Study guide: a nanobody against a DUF4296 domain-containing protein

The target is a DUF4296 domain-containing protein from Cyclobacteriaceae.

Target sequence: MKYLSIAIACLFGTFSCAKNNEAEGILSEDTMVNILVDIHLTEGFVQSLSIPYDSTKVLYPILEKRIFEKHGVPDSVYIKSLEFYLRDAAKMEYLYERTIDSLSVKEKEAQQNQQP

Starting nanobody, the first reference: QVQLVESGGGLVQAGGSLRLSCAASGNIFFLSIMGWYRQTPGSQRELVATIATTRKTNAGNTNYVDSVKGRFTISGDNAKNTVYLQMSSLKPEDTAVYYCNLGLRLLRSRPDLDYWGQGTQVTVSS

Here is the predicted structure of the unmutated complex.
Amino acid sequence: MKYLSIAIACLFGTFSCAKNNEAEGILSEDTMVNILVDIHLTEGFVQSLSIPYDSTKVLYPILEKRIFEKHGVPDSVYIKSLEFYLRDAAKMEYLYERTIDSLSVKEKEAQQNQQP
Amino acid sequence: QVQLVESGGGLVQAGGSLRLSCAASGNIFFLSIMGWYRQTPGSQRELVATIATTRKTNAGNTNYVDSVKGRFTISGDNAKNTVYLQMSSLKPEDTAVYYCNLGLRLLRSRPDLDYWGQGTQVTVSS
């Protein structure tokens, strides 16, 4: 029975939303935002180097690997999670608004520390 | 699915102006950074300008390649999911196919995760 299979998955669902949905291969919303922030900070850093676009193609894979290592997440899990959240436009928009808000705070802090 | 529709390209004399538009259709918009890239035959796409379409303070989140600063202006209408590139003081070197991008630039080593328009030709004659 299909309903019994669903009920068994729910009953044996020992995973917690607080422990990331890694058993299902989907990152939590908080983890997604933290990775998104780091990816955009990395893009800002690379742009500040004023190097040719072709050179950035070598640099980005190196830097993005470090982001995923920092968060303990394989890139394949991040990509799978991104595709999952993209199915819900309102959810993905909310995640990205959180990302932009966090980046705006960091931008203002950097301007305050700018030396004249 | 998101589709990007570019318009406004064409032929213009040096010193002239064009305004490009990119309208995002579908139920997903927002996600980040919209922008324009351009490409000439035999070269890779290069960034022209970007704007964060979801920020409340849009003026502080634009970026331009040096060669267009002071001549091109990117702007957005977030209610219409549309981004504009006002191109002024056009030079023959600006001749290219201009592509709209709606960024899921969440992996720069994976450009297939971004949405791209089909491109619009801009030709600047001397």

Both the structures and the outcomes below are computed by a structure prediction model, and no experiment has checked them. Residue numbers simply count along each chain.

Trial 1. Two CDR1 residues of the binder change together. Phe29 has no steady contact with the target, while Leu31 rests against the target's Met92 and Tyr96. Should p.Phe29Ile + p.Leu31Ile go into the affinity-maturation round?
Prediction: Optional; binding seems unaffected, and the reference stays. Ile29 now reaches target Ala89, but Ile31 only grazes Tyr96. Elsewhere, the backbone of binder Leu106 gains a hydrogen bond to target Tyr78, while Phe30 leaves Ala89 and Arg108 gives up its salt bridge with Glu43. These gains and losses may roughly cancel.

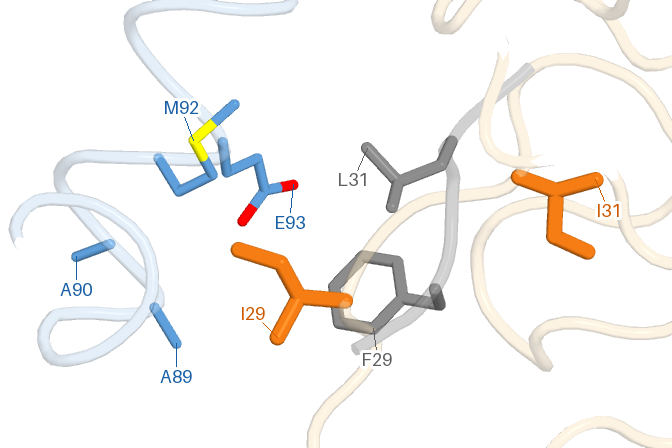
Close-up of p.Phe29Ile + p.Leu31Ile, with the old side chains in gray, the new ones in orange and target residues Ala89, Ala90, Met92 and Glu93 in blue. Here and below, any dashes link polar atoms that lie close in one sampled model; the text goes by what most predictions agree on, which may be fewer bonds.

Trial 2. Arg55 sits in CDR2 and, in this reference, makes no steady contact with the target. Is the p.Arg55Trp variant an improvement over the reference for binding the target?
Prediction: No, it's on par, so the reference stays. The model gives no clear placement for Trp55, so the contacts cannot explain the result. One plausible reading is that a position with little contact has little to lose.

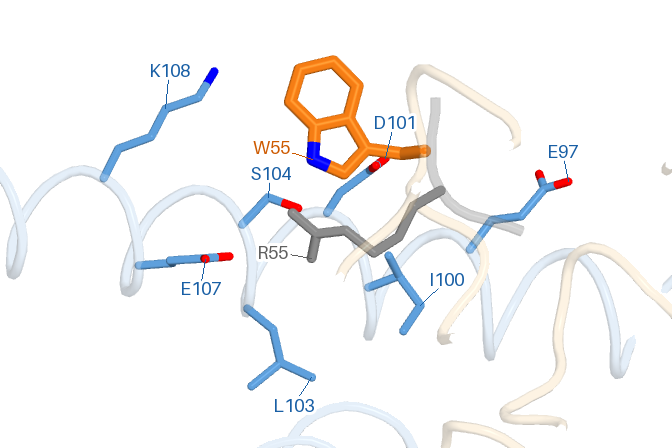
Close-up of p.Arg55Trp, laid onto the earlier design's pose, with target residues Glu97, Ile100, Asp101, Leu103, Ser104, Glu107 and Lys108.

Trial 3. Three CDR3 residues change at once. Leu106 lies against target Leu36; Leu107 is surrounded by Glu64, Phe68, Tyr78 and Ile79; Ser109 touches Pro61 and hydrogen-bonds to Glu64. Is p.Leu106Ile + p.Leu107Phe + p.Ser109His expected to increase the affinity of the binder for the target?
Prediction: No; a decrease is expected, and the reference stays. No reliable arrangement emerges for the new side chains. Phenylalanine and histidine are both bulkier than the residues they replace, so crowding is a possible cause, but the trial cannot say which swap does the harm.

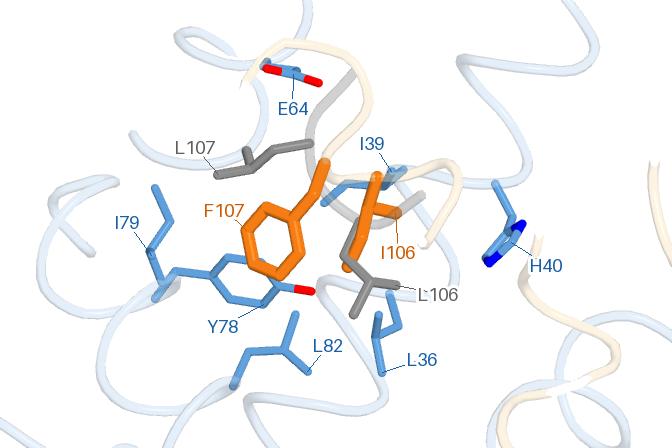
Close-up of p.Leu106Ile + p.Leu107Phe, with target residues Leu36, Ile39, His40, Glu64, Tyr78, Ile79 and Leu82.

Trial 4. Leu31 in CDR1 is swapped alone this time. In the reference it still leans on target Met92 and Tyr96. Does p.Leu31Pro strengthen or weaken the complex with the target?
Prediction: Weakens it, so the reference stays. The position of Pro31 against the target cannot be read with confidence. Proline's ring stiffens the backbone, which may keep this loop from taking the shape it needs.

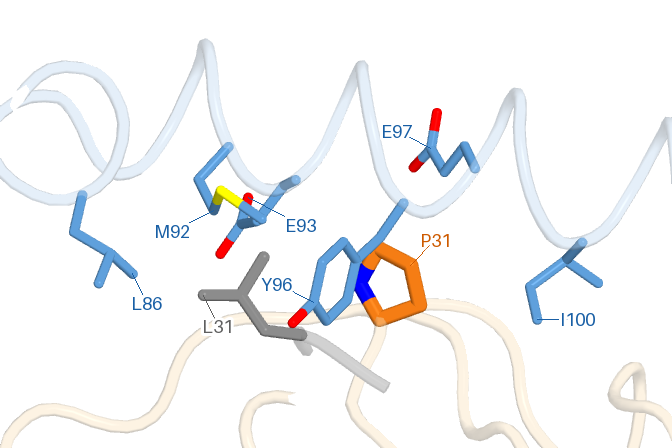
Close-up of p.Leu31Pro, with target residues Leu86, Met92, Glu93, Tyr96, Glu97 and Ile100.

Trial 5. Two CDR3 residues change. Leu106 contacts target Leu36, and Asp114 has no steady contact with the target. Does the p.Leu106Tyr + p.Asp114Val variant lose affinity for the target?
Prediction: No, it gains affinity, and it becomes the reference. Tyr106 meets target Leu36, Ile39, His40, Leu82 and Met92, hydrogen-bonds to His40, and makes a backbone hydrogen bond to Tyr78. Val114 still touches nothing steadily. The binder also shifts: Asn27 reaches Ala89, Phe30 moves from Ala89 to Tyr96, Ser109 settles against Glu64, and Leu107 leaves Phe68. The larger, aromatic Tyr106 probably helps, though the two swaps were not separated.

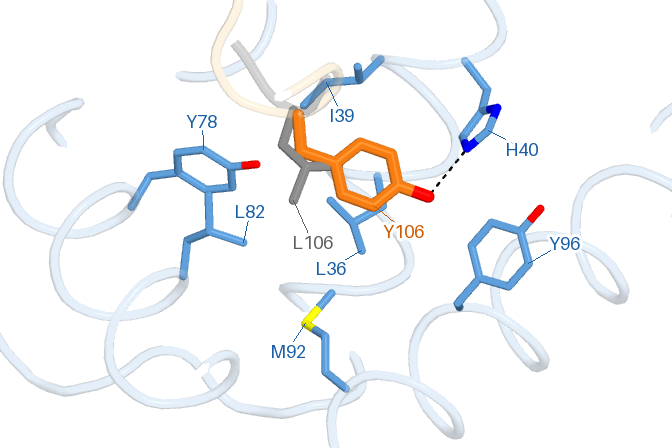
Close-up of p.Leu106Tyr, with target residues Leu36, Ile39, His40, Tyr78, Leu82, Met92 and Tyr96.

Trial 6. In the new reference, Arg55 forms a salt bridge with target Glu93 and Arg105 forms one with Glu43, while Tyr106 has the wide set of contacts just described. Should p.Arg55Tyr + p.Arg105Ile + p.Tyr106Leu go into the affinity-maturation round?
Prediction: No; it seems to undermine binding badly, and the reference stays. The new side chains have no dependable placement. Two positive charges that faced acidic residues are gone, which may contribute, but the three effects cannot be told apart.

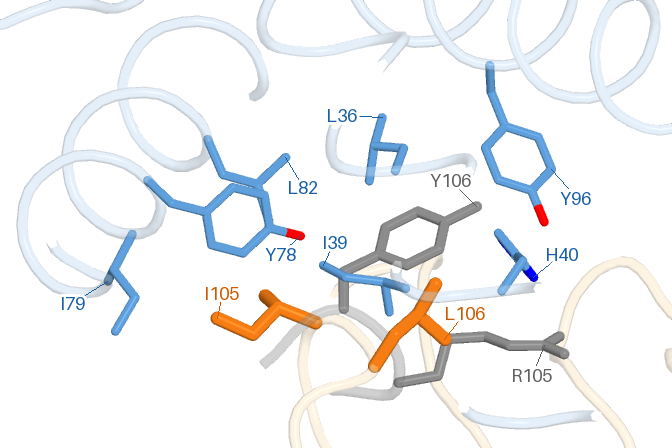
Close-up of p.Arg105Ile + p.Tyr106Leu, with target residues Leu36, Ile39, His40, Tyr78, Ile79, Leu82 and Tyr96.

Trial 7. Arg108 in CDR3 forms a salt bridge with target Glu43, contacts and hydrogen-bonds to Tyr60, and makes a backbone hydrogen bond to Glu64. Its neighbor Arg110 only brushes Ile79. Is the p.Arg108Glu + p.Arg110Gly variant an improvement over the reference?
Prediction: No, it's a large step backward, and the reference stays. The model cannot settle how the altered loop sits. A glutamate at 108 would put negative charge where the arginine met Glu43, so repulsion is a likely factor, with the share due to Gly110 unknown.

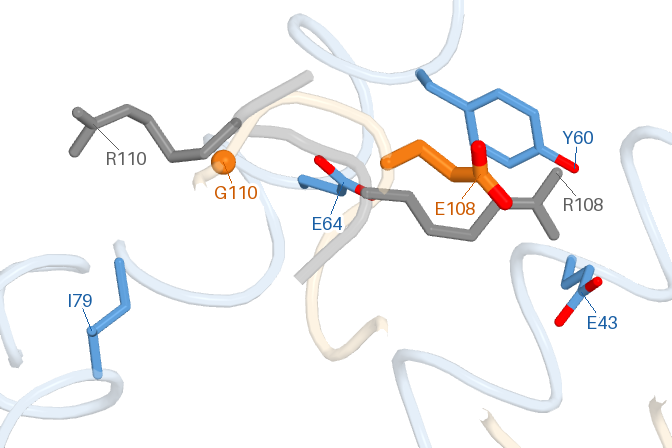
Close-up of p.Arg108Glu + p.Arg110Gly, with target residues Glu43, Tyr60, Glu64 and Ile79.

Trial 8. Now Arg110 changes by itself, from the same light touch on target Ile79. Is p.Arg110Leu expected to increase the affinity of the binder for the target?
Prediction: No; a decrease is expected, and the reference stays. Leu110 touches Ile79 just as lightly, but the binder shifts. Tyr106 gains Ile79 and Glu83 and Leu107 gains Ile39, while Leu31 leaves Met92, Tyr106 leaves Leu36, and Arg105 drops its salt bridge with Glu43. That lost charge pairing may outweigh the new contacts.

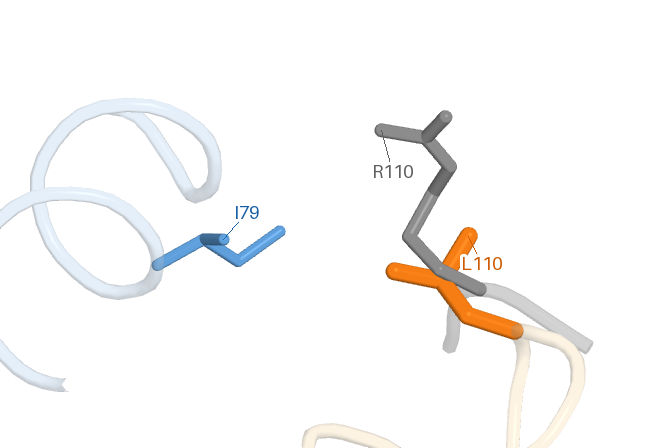
Close-up of p.Arg110Leu, with target residue Ile79.

Trial 9. Arg55 pairs with target Glu93; Arg108 holds Glu43, Tyr60 and Glu64 as before; Ser109 contacts Glu64 and hydrogen-bonds to it through both backbone and side chain. Does p.Arg55Gly + p.Arg108His + p.Ser109Ala strengthen or weaken the complex with the target?
Prediction: Weakens it, by a large margin, so the reference stays. There is no trustworthy view of the new contacts. The swaps remove polar or charged groups that met acidic residues, a plausible shared cause, but no single one can be blamed.

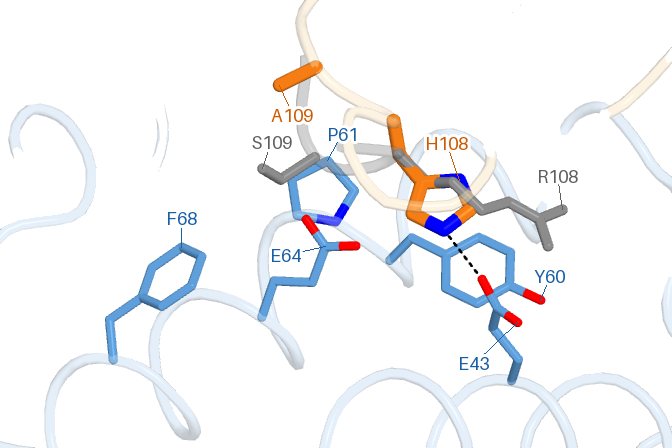
Close-up of p.Arg108His + p.Ser109Ala, with target residues Glu43, Tyr60, Pro61, Glu64 and Phe68.

Trial 10. In CDR1, Phe30 lies against target Glu93 and Tyr96, and Leu31 against Met92. Does the p.Phe30Leu + p.Leu31Glu variant lose affinity for the target?
Prediction: Yes, much affinity is lost, and the reference stays. Neither new side chain can be placed with certainty. Glu31 brings a negative charge to a region that contains the target's Glu93, which may be unfavorable, though the loss of Phe30's aromatic ring could matter too.

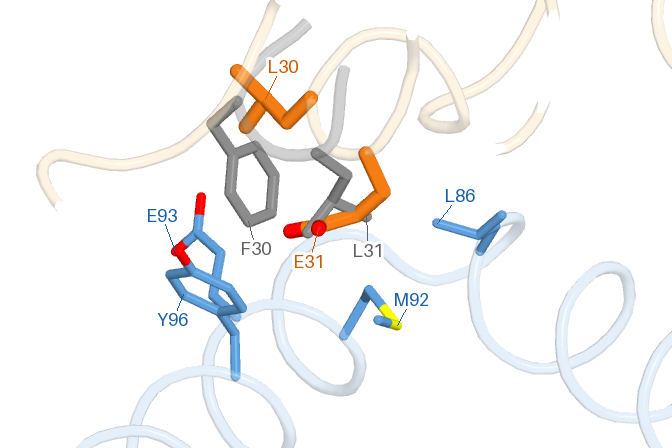
Close-up of p.Phe30Leu + p.Leu31Glu, with target residues Leu86, Met92, Glu93 and Tyr96.

Trial 11. Arg55 and Arg108 keep their salt bridges with target Glu93 and Glu43, and Leu107 nestles against Tyr78 and Ile79. Should p.Arg55Leu + p.Leu107Asn + p.Arg108Phe go into the affinity-maturation round?
Prediction: No; it seems to undermine binding severely, and the reference stays. The variant's contacts remain unresolved. Charge is removed opposite acids, and a polar residue replaces a greasy one beside Ile79; either mismatch could contribute.

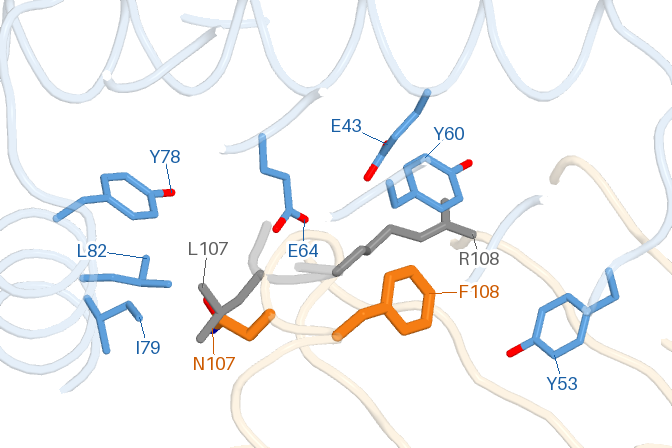
Close-up of p.Leu107Asn + p.Arg108Phe, with target residues Glu43, Tyr53, Tyr60, Glu64, Tyr78, Ile79 and Leu82.

Trial 12. Tyr106 still spans target Leu36, Ile39, His40, Leu82 and Met92, Leu107 meets Tyr78 and Ile79, and Arg110 skims Ile79. Is the p.Tyr106Asp + p.Leu107Gly + p.Arg110Glu variant an improvement over the reference?
Prediction: No, it's a step backward, and a large one; the reference stays. Again the model commits to no binding arrangement. Two sizeable side chains shrink at a largely hydrophobic patch, which probably costs contact, but the trial does not isolate any swap.

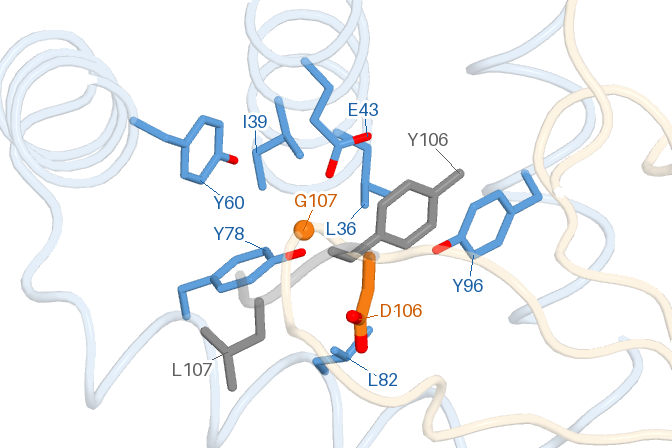
Close-up of p.Tyr106Asp + p.Leu107Gly, with target residues Leu36, Ile39, Glu43, Tyr60, Tyr78, Leu82 and Tyr96.

Trial 13. Leu31 in CDR1 touches target Met92, while Thr50 and Thr54 in CDR2 have no steady contact. Is p.Leu31Ile + p.Thr50Asp + p.Thr54Ser expected to increase the affinity of the binder for the target?
Prediction: Yes, an increase is expected, and this variant becomes the reference. Ile31 touches both Met92 and Tyr96, Asp50 hydrogen-bonds to Tyr53, and Ser54 lightly meets Tyr96. Binder Arg105 also gains packing against Glu43. The new polar contact at Tyr53 may help, but the three swaps share the credit.

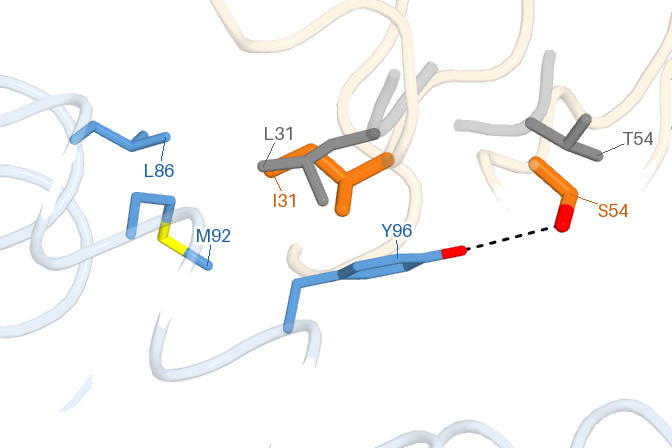
Close-up of p.Leu31Ile + p.Thr54Ser, with target residues Leu86, Met92 and Tyr96.

Trial 14. Arg105 in CDR3 lies against target Glu43 and forms a salt bridge with it. Does p.Arg105Tyr strengthen or weaken the complex with the target?
Prediction: Strengthens it, and this variant becomes the reference. Tyr105 contacts Ile79, Leu82 and Glu83, hydrogen-bonds to Glu83, and makes a backbone hydrogen bond to Tyr78. As the binder shifts, Tyr37 and Arg45 engage Tyr53 and Gln44 reaches Pro52, while Asn27, Ile31 and Leu47 give up contacts with Ala89, Met92 and Tyr53. An aromatic side chain with a polar hydroxyl probably suits this mixed surface better than a lone charge pairing.

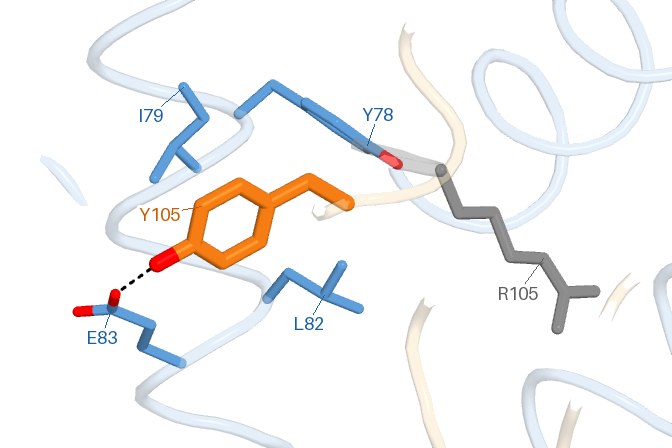
Close-up of p.Arg105Tyr, with the old binder laid onto the new pose and target residues Tyr78, Ile79, Leu82 and Glu83.

Trial 15. Ser109 in CDR3 sits against target Pro61 and Glu64, with backbone and side-chain hydrogen bonds to Glu64. Does the p.Ser109His variant lose affinity for the target?
Prediction: Yes, affinity is lost, and heavily; the reference stays. His109 has no well-defined position. Histidine is much larger than serine, so it may not fit this close contact.

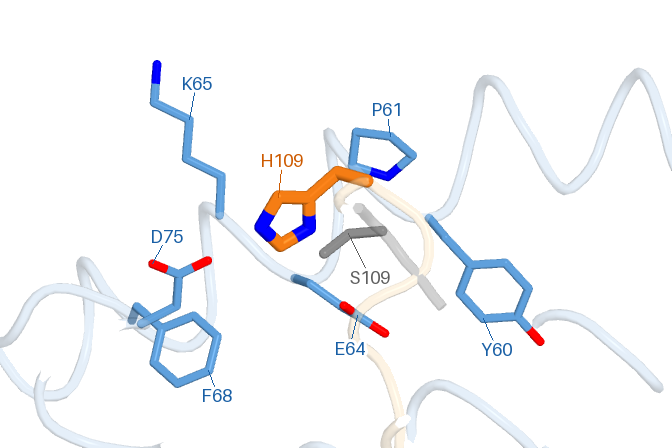
Close-up of p.Ser109His, laid onto the earlier design's pose, with target residues Tyr60, Pro61, Glu64, Lys65, Phe68 and Asp75.

The best design overall is the one from trial 14, predicted to bind far better than the starting nanobody. It carries p.Leu31Ile + p.Thr50Asp + p.Thr54Ser + p.Arg105Tyr + p.Leu106Tyr + p.Asp114Val.

Final sequence: QVQLVESGGGLVQAGGSLRLSCAASGNIFFISIMGWYRQTPGSQRELVADIATSRKTNAGNTNYVDSVKGRFTISGDNAKNTVYLQMSSLKPEDTAVYYCNLGLYYLRSRPDLVYWGQGTQVTVSS

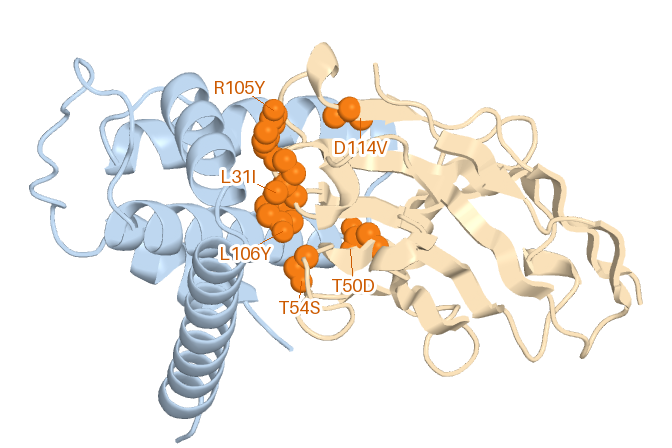
The whole final complex, with the target in pale blue, the binder in pale orange and the side chains that differ from the start shown as orange spheres.

What this target wants from a binder

The predictions favor a CDR3 that mixes aromatic, greasy and positively charged side chains. Tyrosine at 105 has the clearest support, since it was swapped alone. Tyrosine at 106 also looks favorable beside target Leu36 and His40, though it arrived with Val114. Leucine suits 107, among Ile39, Phe68 and Ile79; phenylalanine, asparagine and glycine all appeared in weaker variants, but never alone.

Arginine at 108 is worth keeping for its modelled salt bridge with Glu43; every replacement came in a losing group. Arginine at 110 is better supported, because leucine alone weakened predicted binding, and in the final model it pairs with Asp75. Position 109 wants a small, polar serine: histidine alone was strongly unfavorable.

In CDR1, position 31 accepts leucine or isoleucine, but proline alone was worse and glutamate appeared in a much weaker pair. In CDR2, Arg55 tolerated tryptophan in the starting design, yet its later replacements all sat in losing groups, so keeping it is the cautious choice. Asp50 came with an improvement, but it ends near the like-charged Glu43, so its own value is uncertain.

Overall, the predictions advise against adding negative charge near Glu43 or Glu93, bulk at 109, or several CDR3 changes at once.